Interviewer: The target is a DUF6894 domain-containing protein from Bradyrhizobium, possibly just one domain of it: MGRYYFHIRLREQLITDLEGSDFCDLAAARLEALAAARHILADAIRSGNENIPDAFVLADSEGRELESVPLASVLPDRLKH

The starting design is a 69-residue minibinder: QSLLDFLRRLDRLRARMPPGENRELASSPEVERLHDKLVAGEFTEADKEETLALYRRMAAEYEARRAAQ

Computed backbone of the complex, before any changes:
């Protein structure tokens, strides 16, 4: 159990999550980041959004960047194989 | 196709319709289904093409209705 922060990478900018959320482990936090990414893209399909993040950057309470989750990873990529 | 290209193409199609038409389309069963598939992680290449085709058709139908007035 730990607190994780979901920072947003938008081009050259990192928008910091000051609140955070509690999860059992990093794998659980990653699933939440993927779900959030899917919702952002689903809303953008419906209504548009000029500020779609490039990725979520997961960090711990000590500010260590643990993982990056690209938003594009939730869409199919024909060239992926 | 890149994520940005897909989203940019949708934005251009939305721009062909007024906000009211876009709101009605956004709440339609067709868009709701596509939205739900993306939220569930089940969105495919066919769904990307279906989304573009849907917005293209709706924009064309709006333009045809307006031309008939």
């Amino acid at each position: 159990m730990g607190r994780y922060y979901f920072h947003i990478r938008l081009r050259e900018q990192l928008i910091t999550d000051l609140e955070g959320s509690d999860f059992c482990d990093l794998a659980a936090a990653r699933l939440e980041a993927l779900a959030a990414a899917r919702h952002i893209l689903a809303d953008a399909i419906r209504s548009g959004n000029e500020n779609i993040p490039d990725a979520f950057v997961l960090a711990d309470s000590e500010g260590r960047e643990l993982e990056s989750v690209p938003l594009a990873s939730v869409l199919p990529d024909r060239l992926k194989h | 196709q890149s994520l940005l290209d897909f989203l940019r193409r949708l934005d251009r199609l939305r721009a062909r319709m007024p906000p009211g038409e876009n709101r009605e389309l956004a709440s339609s069963p067709e868009v709701e289904r596509l939205h739900d598939k993306l939220v569930a992680g089940e969105f495919t290449e066919a769904d990307k093409e279906e989304t573009l085709a849907l917005y293209r058709r709706m924009a064309a139908e709006y333009e045809a209705r307006r031309a008939a007035q």

How does it sit on the target?

Designer: Every structure and binding outcome here is computed, not measured in a lab. The binder's first helix lays L3 against target L41, A72 and L75, F6 and L10 against target I45, and L7 against target I52. From its third helix, H35, L38 and V39 meet the target helix that carries I45. Binder A26, V31 and E32 gather around target R46, while binder R14 and Y55 hydrogen-bond to the nearby target backbone. Binder F43, E45 and K48 reach the target stretch from L75 to R78.

Interviewer: Call the best design so far the template. In binder helix 4, E45 rests against target R78. What is your best estimate of whether the swap E45D strengthens, weakens or preserves binding?

Designer: It weakens binding, by this estimate. The candidate has no reliable placement on the target, so I can't describe new contacts. Aspartate keeps the charge but is one carbon shorter, and may reach its partner less easily in this template.

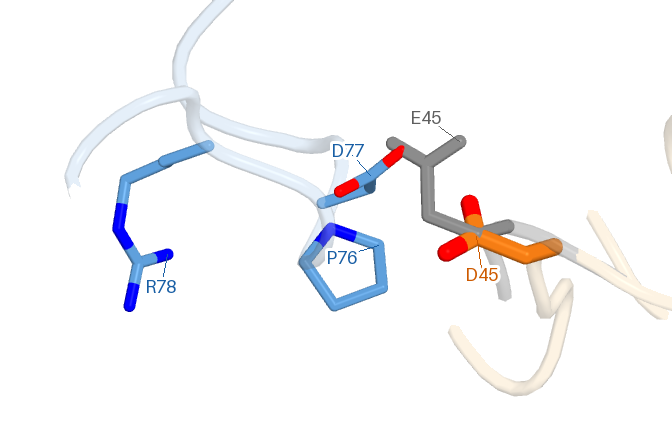
E45D near target P76, D77 and R78, with the old side chain gray, the new one orange and target residues blue. Dashes in these pictures mark polar contacts in a single prediction; some don't hold up in repeat predictions, and the text doesn't count them.

Interviewer: H35, in binder helix 3, touches target A42 and R46 and hydrogen-bonds to target D43. Tell me whether H35Y affects binding.

Designer: It seems to: predicted binding weakens greatly, and no trustworthy pose emerges. Tyrosine is longer than histidine, so it may be unable to fit against the target helix while keeping that hydrogen bond.

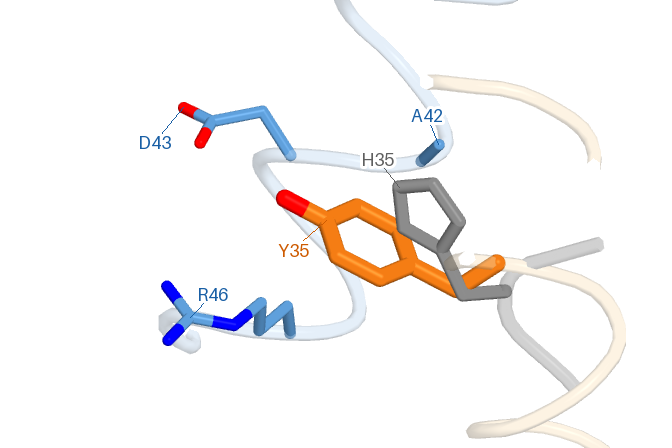
H35Y beside target A42, D43 and R46.

Interviewer: In binder helix 2, A26 lies against target R46 and hydrogen-bonds to it through its own backbone. A26V: good idea or bad idea?

Designer: Bad idea, as modelled; binding drops. The docking is uncertain, but branched valine takes more room and suits a helix less well than alanine, and either could disturb that close approach.

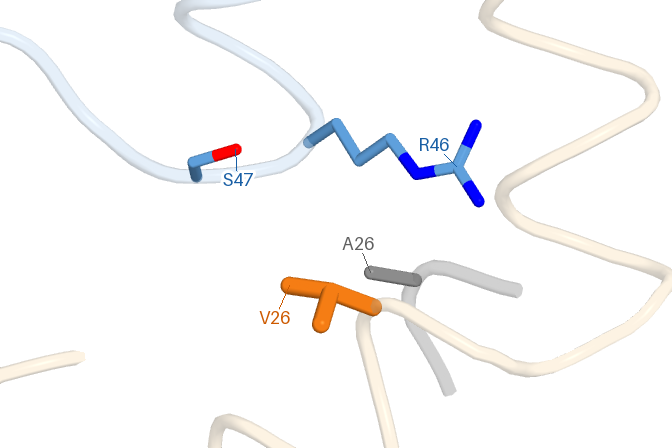
A26V with target R46 and S47.

Interviewer: Binder L38, in helix 3, nestles against target L41, A42 and I45. What outcome is expected for L38M, relative to the template?

Designer: Binding is likely impaired, with no dependable pose. Methionine is also hydrophobic, but its flexible, unbranched chain may fill this patch less snugly.

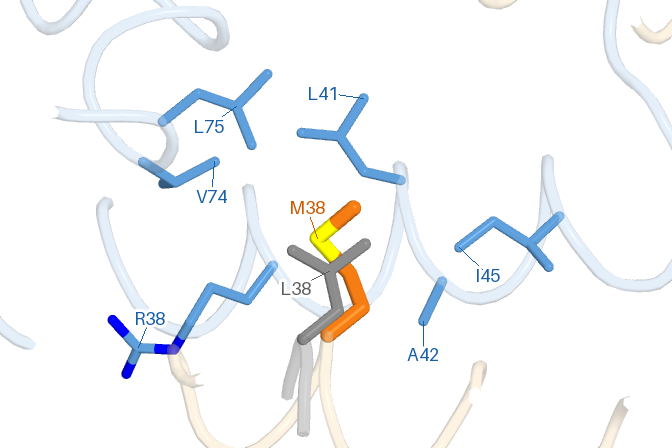
L38M among target L41, A42, I45 and their neighbours.

Interviewer: R14, in binder helix 1, touches target S47 and hydrogen-bonds to the backbone of target A44 and I45. Would you estimate that R14P strengthens, weakens or preserves binding?

Designer: It weakens binding sharply, by this estimate, and the binder's position becomes unclear. Proline cannot donate those hydrogen bonds and tends to disrupt helices, so both the contact and its support probably suffer.

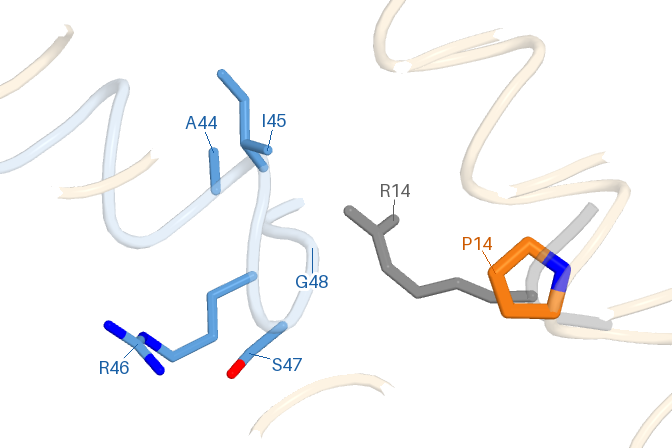
R14P laid onto the template's pose, near target A44, I45 and S47.

Interviewer: Binder V31, in helix 3, leans on target R46. Does V31W affect binding?

Designer: It appears to: modelled binding is far weaker, without a convincing arrangement of the pair. Several binder residues already surround that arginine, so there may be no space for tryptophan's double ring.

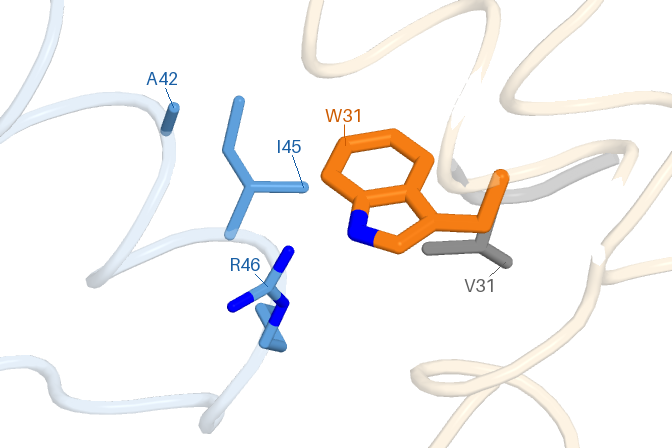
V31W with target A42, I45 and R46.

Interviewer: Binder K48, in helix 4, touches target P76. Is K48H a good idea or a bad one?

Designer: A good one; predicted affinity rises, and this candidate becomes the template. Binder H48 now sits against target L79. A compact ring may offer that leucine a better packing surface than a flexible, charged lysine does.

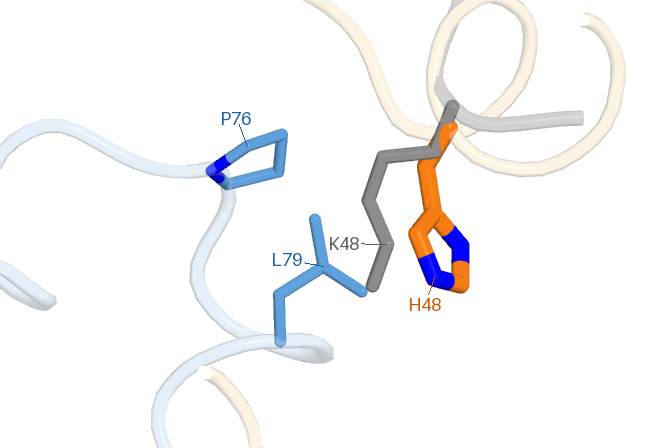
K48H beside target P76 and L79.

Interviewer: F6, in binder helix 1, presses on target I45. Give me the expected outcome of F6R against the new template.

Designer: Binding is likely much impaired, and the complex can't be placed with confidence. Putting a charged group where an aromatic ring covers a hydrophobic side chain is probably costly.

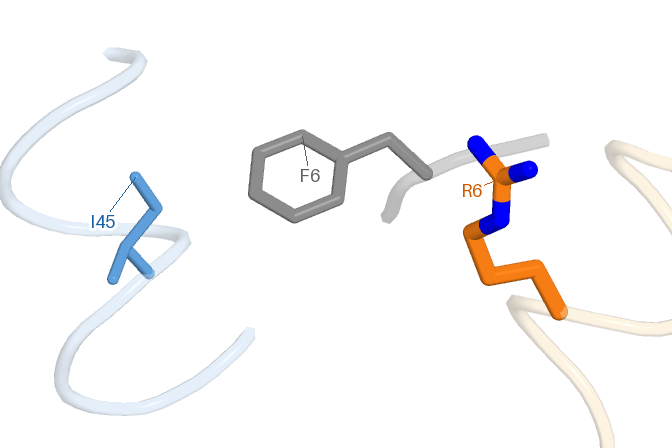
F6R laid onto the template's pose, beside target I45.

Interviewer: Next along that helix, binder L7 contacts target I52. What is your estimate for L7A: stronger, weaker or preserved binding?

Designer: Weaker, by this estimate. The alanine only grazes target I52. Elsewhere, binder L38 loses target L41 and binder F43 loses target I45, which suggests that removing this bulk also shifts how the binder settles.

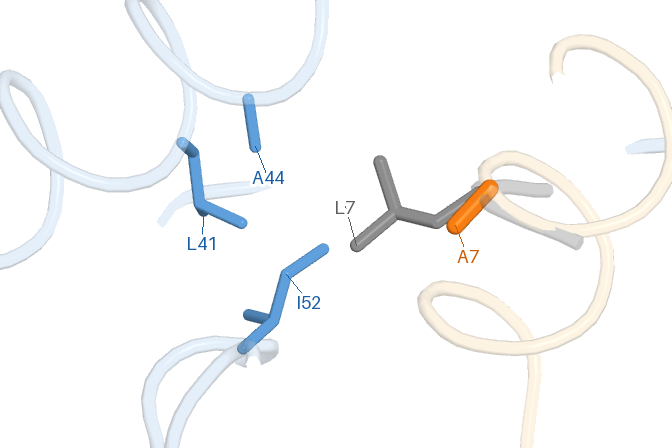
L7A with target L41, A44 and I52.

Interviewer: In this template, L3 of binder helix 1 tucks among target L41, L71, A72 and L75. Tell me whether L3R changes binding.

Designer: It seems to: predicted binding falls steeply, leaving no credible pose. All those partners are nonpolar, so arginine would probably have to shed water with nothing to compensate its charge.

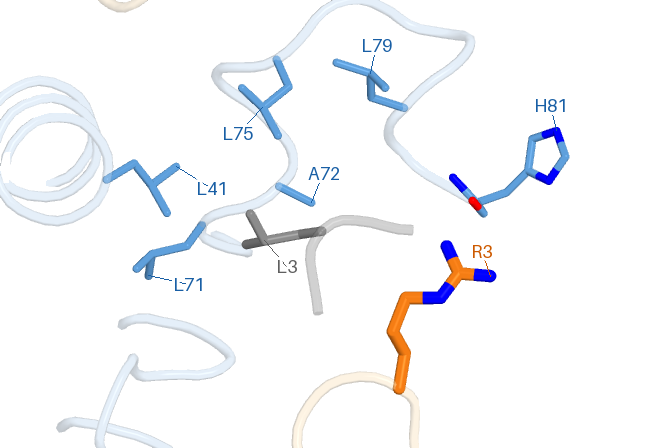
L3R laid onto the template's pose, among target L41, L71, A72 and L75.

Interviewer: With H48 in place, binder E45 touches target P76 and R78 and forms a salt bridge with the arginine. E45D on this template: good idea or bad?

Designer: Good idea; predicted affinity rises greatly, and the template now carries K48H and E45D. The aspartate still touches both target residues, but replaces the salt bridge with a hydrogen bond to the backbone of target R78. Binder S2 also bonds to that backbone, binder F6 gains target L79, and binder R14 gains target S47. Meanwhile, binder L7 loses target I52 and binder F43 loses target I45.

The shorter side chain may draw this end of the target closer. The same swap is unfavourable in the starting design, which differs only at binder position 48, so its predicted value depends on that neighbour, one helical turn away.

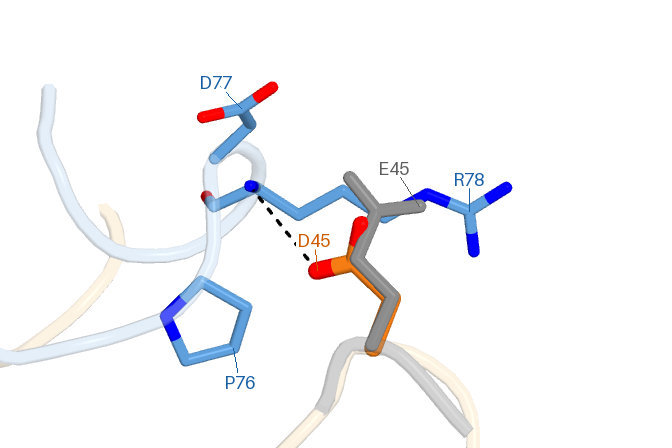
E45D with target P76, D77 and R78.

Interviewer: G41, in a binder loop, hardly reaches target R38. What do you expect from G41E, compared with this template?

Designer: Binding is likely far poorer. The glutamate does lie against target R38 and form a salt bridge, and binder L3 gains a backbone hydrogen bond with target L79. But binder S2 loses its bond to the backbone of target H81, binder L38 loses target I45, and binder D45 loses target P76. Glycine may permit a loop shape that glutamate strains, at a cost the new charge pair can't repay.

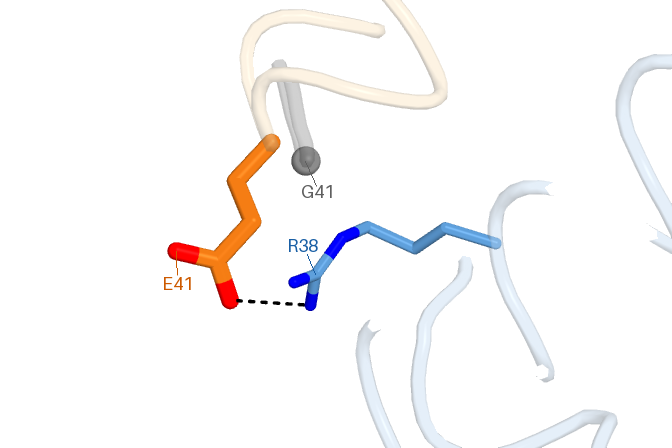
G41E beside target R38.

Interviewer: Binder F6 now touches both target I45 and L79. By your estimate, does F6Y strengthen, weaken or preserve binding?

Designer: It weakens binding considerably, by this estimate. Tyrosine keeps both contacts, and binder L7 picks up target I45. However, binder L38 loses that isoleucine, and binder S2 and R14 lose their bonds to the backbone of target R78 and A44, respectively. The added hydroxyl may fit poorly in these nonpolar surroundings and nudge the helix out of position.

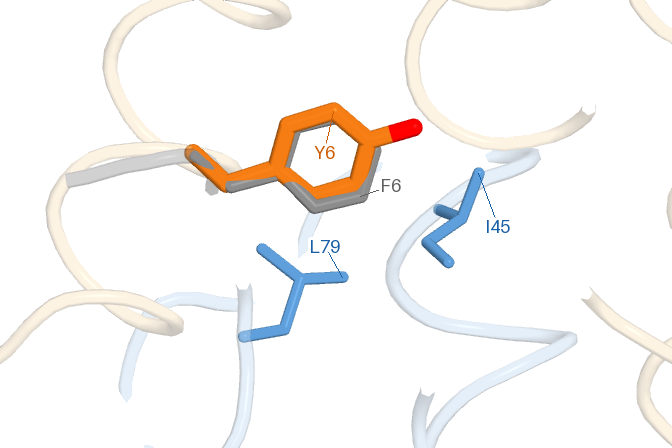
F6Y with target I45 and L79.

Interviewer: Binder L3 currently sits against target L41, A72 and L75. Does L3A make a difference to binding?

Designer: It seems to: computed binding is much weaker. Alanine reaches target A72 and L75 but not L41. Binder F43 gains target I45, while binder D45 loses target P76 and its bond to the R78 backbone, and binder Y55 loses its bond to the backbone of target R46. Leucine's bulk probably helps seat the wider interface.

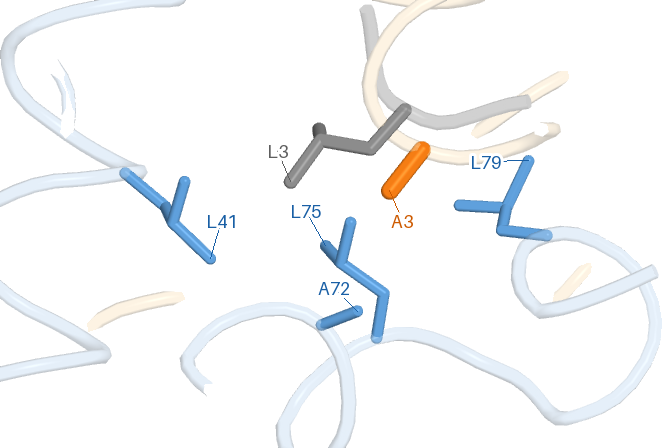
L3A among target L41, A72, L75 and L79.

Interviewer: Back in helix 3, binder L38 now contacts target A42 and I45. L38F: good idea or bad idea?

Designer: Bad idea; predicted binding drops a long way. The ring keeps both partners and adds target R38, L41 and L75. Binder L7 gains target I45, though binder D45 loses target P76. The contacts don't readily explain so large a drop; the extra ones may reflect crowding more than good fit.

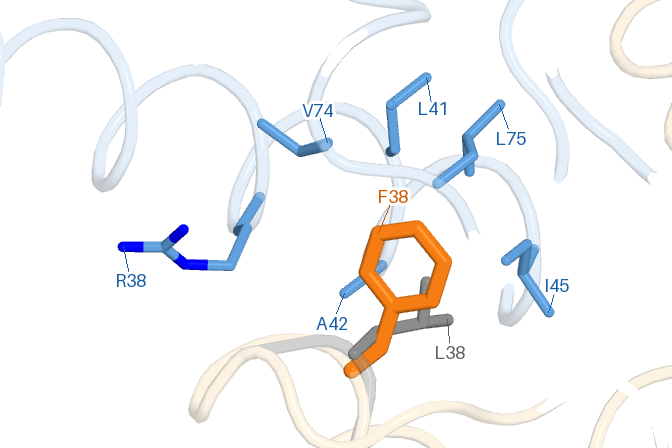
L38F among target R38, L41, A42, I45 and L75.

Interviewer: Binder R14 bonds to the backbone of target A44 and I45 and touches target S47 in this template. Report the expected outcome of R14L.

Designer: Likely severely impaired relative to the template. Leucine keeps only the contact with target S47. Binder H35 loses its bond to target D43, and binder D45 loses target P76 and its bond to the R78 backbone. Binder R8 now touches target E50, but binder D11 brings a like charge close to it. Since leucine suits helices, this result alongside R14P suggests that arginine's hydrogen bonds matter in themselves.

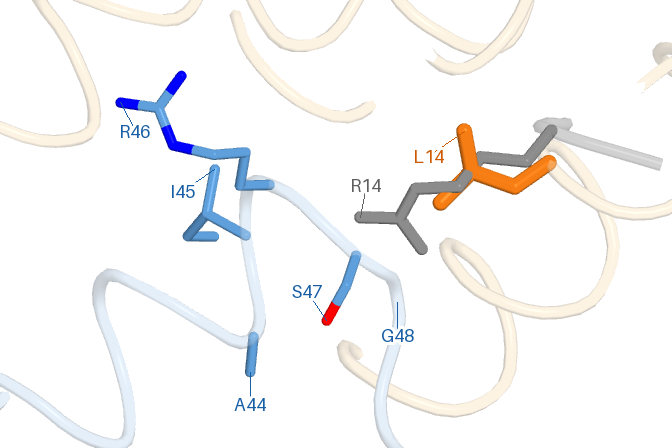
R14L near target A44, I45 and S47.

Interviewer: L10, in binder helix 1, rests on target I45. Your best estimate for L10I: strengthened, weakened or preserved?

Designer: Greatly weakened, by this estimate. Isoleucine still touches target I45, and the only loss is binder D45's packing against target R78, so the contacts explain little. Branching next to the backbone may fit this helix less well.

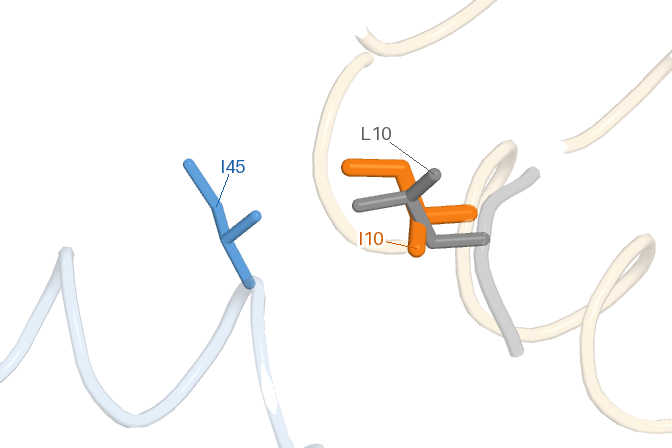
L10I beside target I45.

Interviewer: Binder L7 now lies against target A44. Tell me whether L7I affects binding.

Designer: It seems to: modelled binding weakens. Isoleucine touches target I52 instead, and binder D45 and Y55 lose their bonds to the backbone of target R78 and R46, respectively. The altered shape may shift the binder enough to loosen distant contacts.

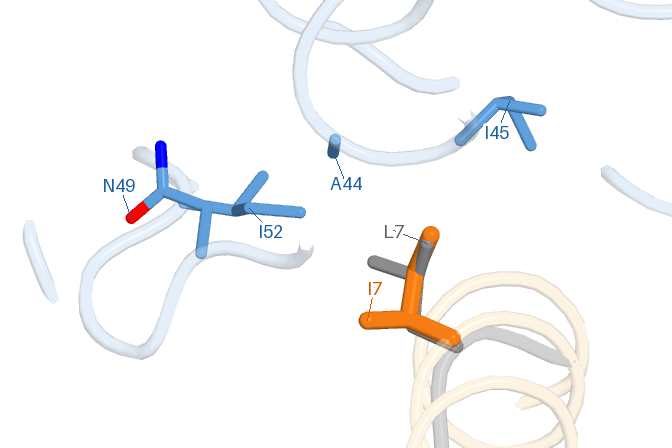
L7I with target A44, I45, N49 and I52.

Interviewer: F43, in the binder loop before helix 4, touches target P76. Is F43L a good idea or a bad one?

Designer: A bad one; predicted binding drops heavily, and no pose is reliable. Aromatic rings often stack well against proline, and leucine may be unable to replace that flat surface or support the loop in the same way.

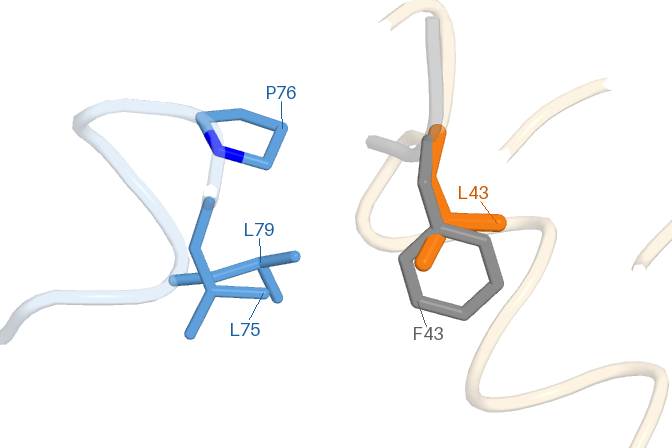
F43L near target L75, P76 and L79.

Interviewer: Which design comes out best overall?

Designer: The one carrying K48H and E45D, with a confidently modelled interface and far better predicted binding than the start: QSLLDFLRRLDRLRARMPPGENRELASSPEVERLHDKLVAGEFTDADHEETLALYRRMAAEYEARRAAQ

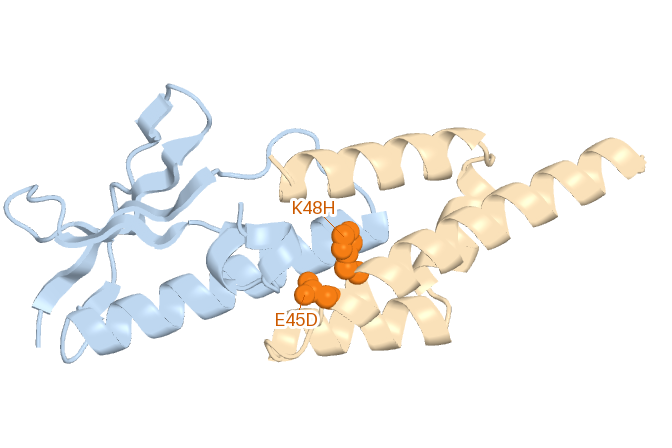
The whole final complex, with the target pale blue, the binder pale orange and the changed side chains, D45 and H48, as orange spheres.

Interviewer: So what does this target want from a binder?

Designer: The predictions favour closely fitted hydrophobic side chains around target I45 and the adjoining patch of L41, A72 and L75: leucines at binder positions 3, 7, 10 and 38, and phenylalanine at 6. Around that core, they favour binder R14 donating hydrogen bonds to the target backbone, binder H35 bonding to target D43, and small binder residues, A26 and V31, beside target R46. Binder S2 and Y55 also bond to the target backbone, and binder E49 forms a salt bridge with target R78, though no swap tests those three.

Along target P76 to L79, the predictions favour binder F43, H48 and D45, with the aspartate helping only once the histidine is present. Glycine is preferred to glutamate at binder position 41. They argue against charged or polar groups in the hydrophobic core, proline at binder position 14, extra bulk around target R46, and trimming or reshaping the leucines. Even a conservative swap, or one that adds contacts, can lower predicted binding here.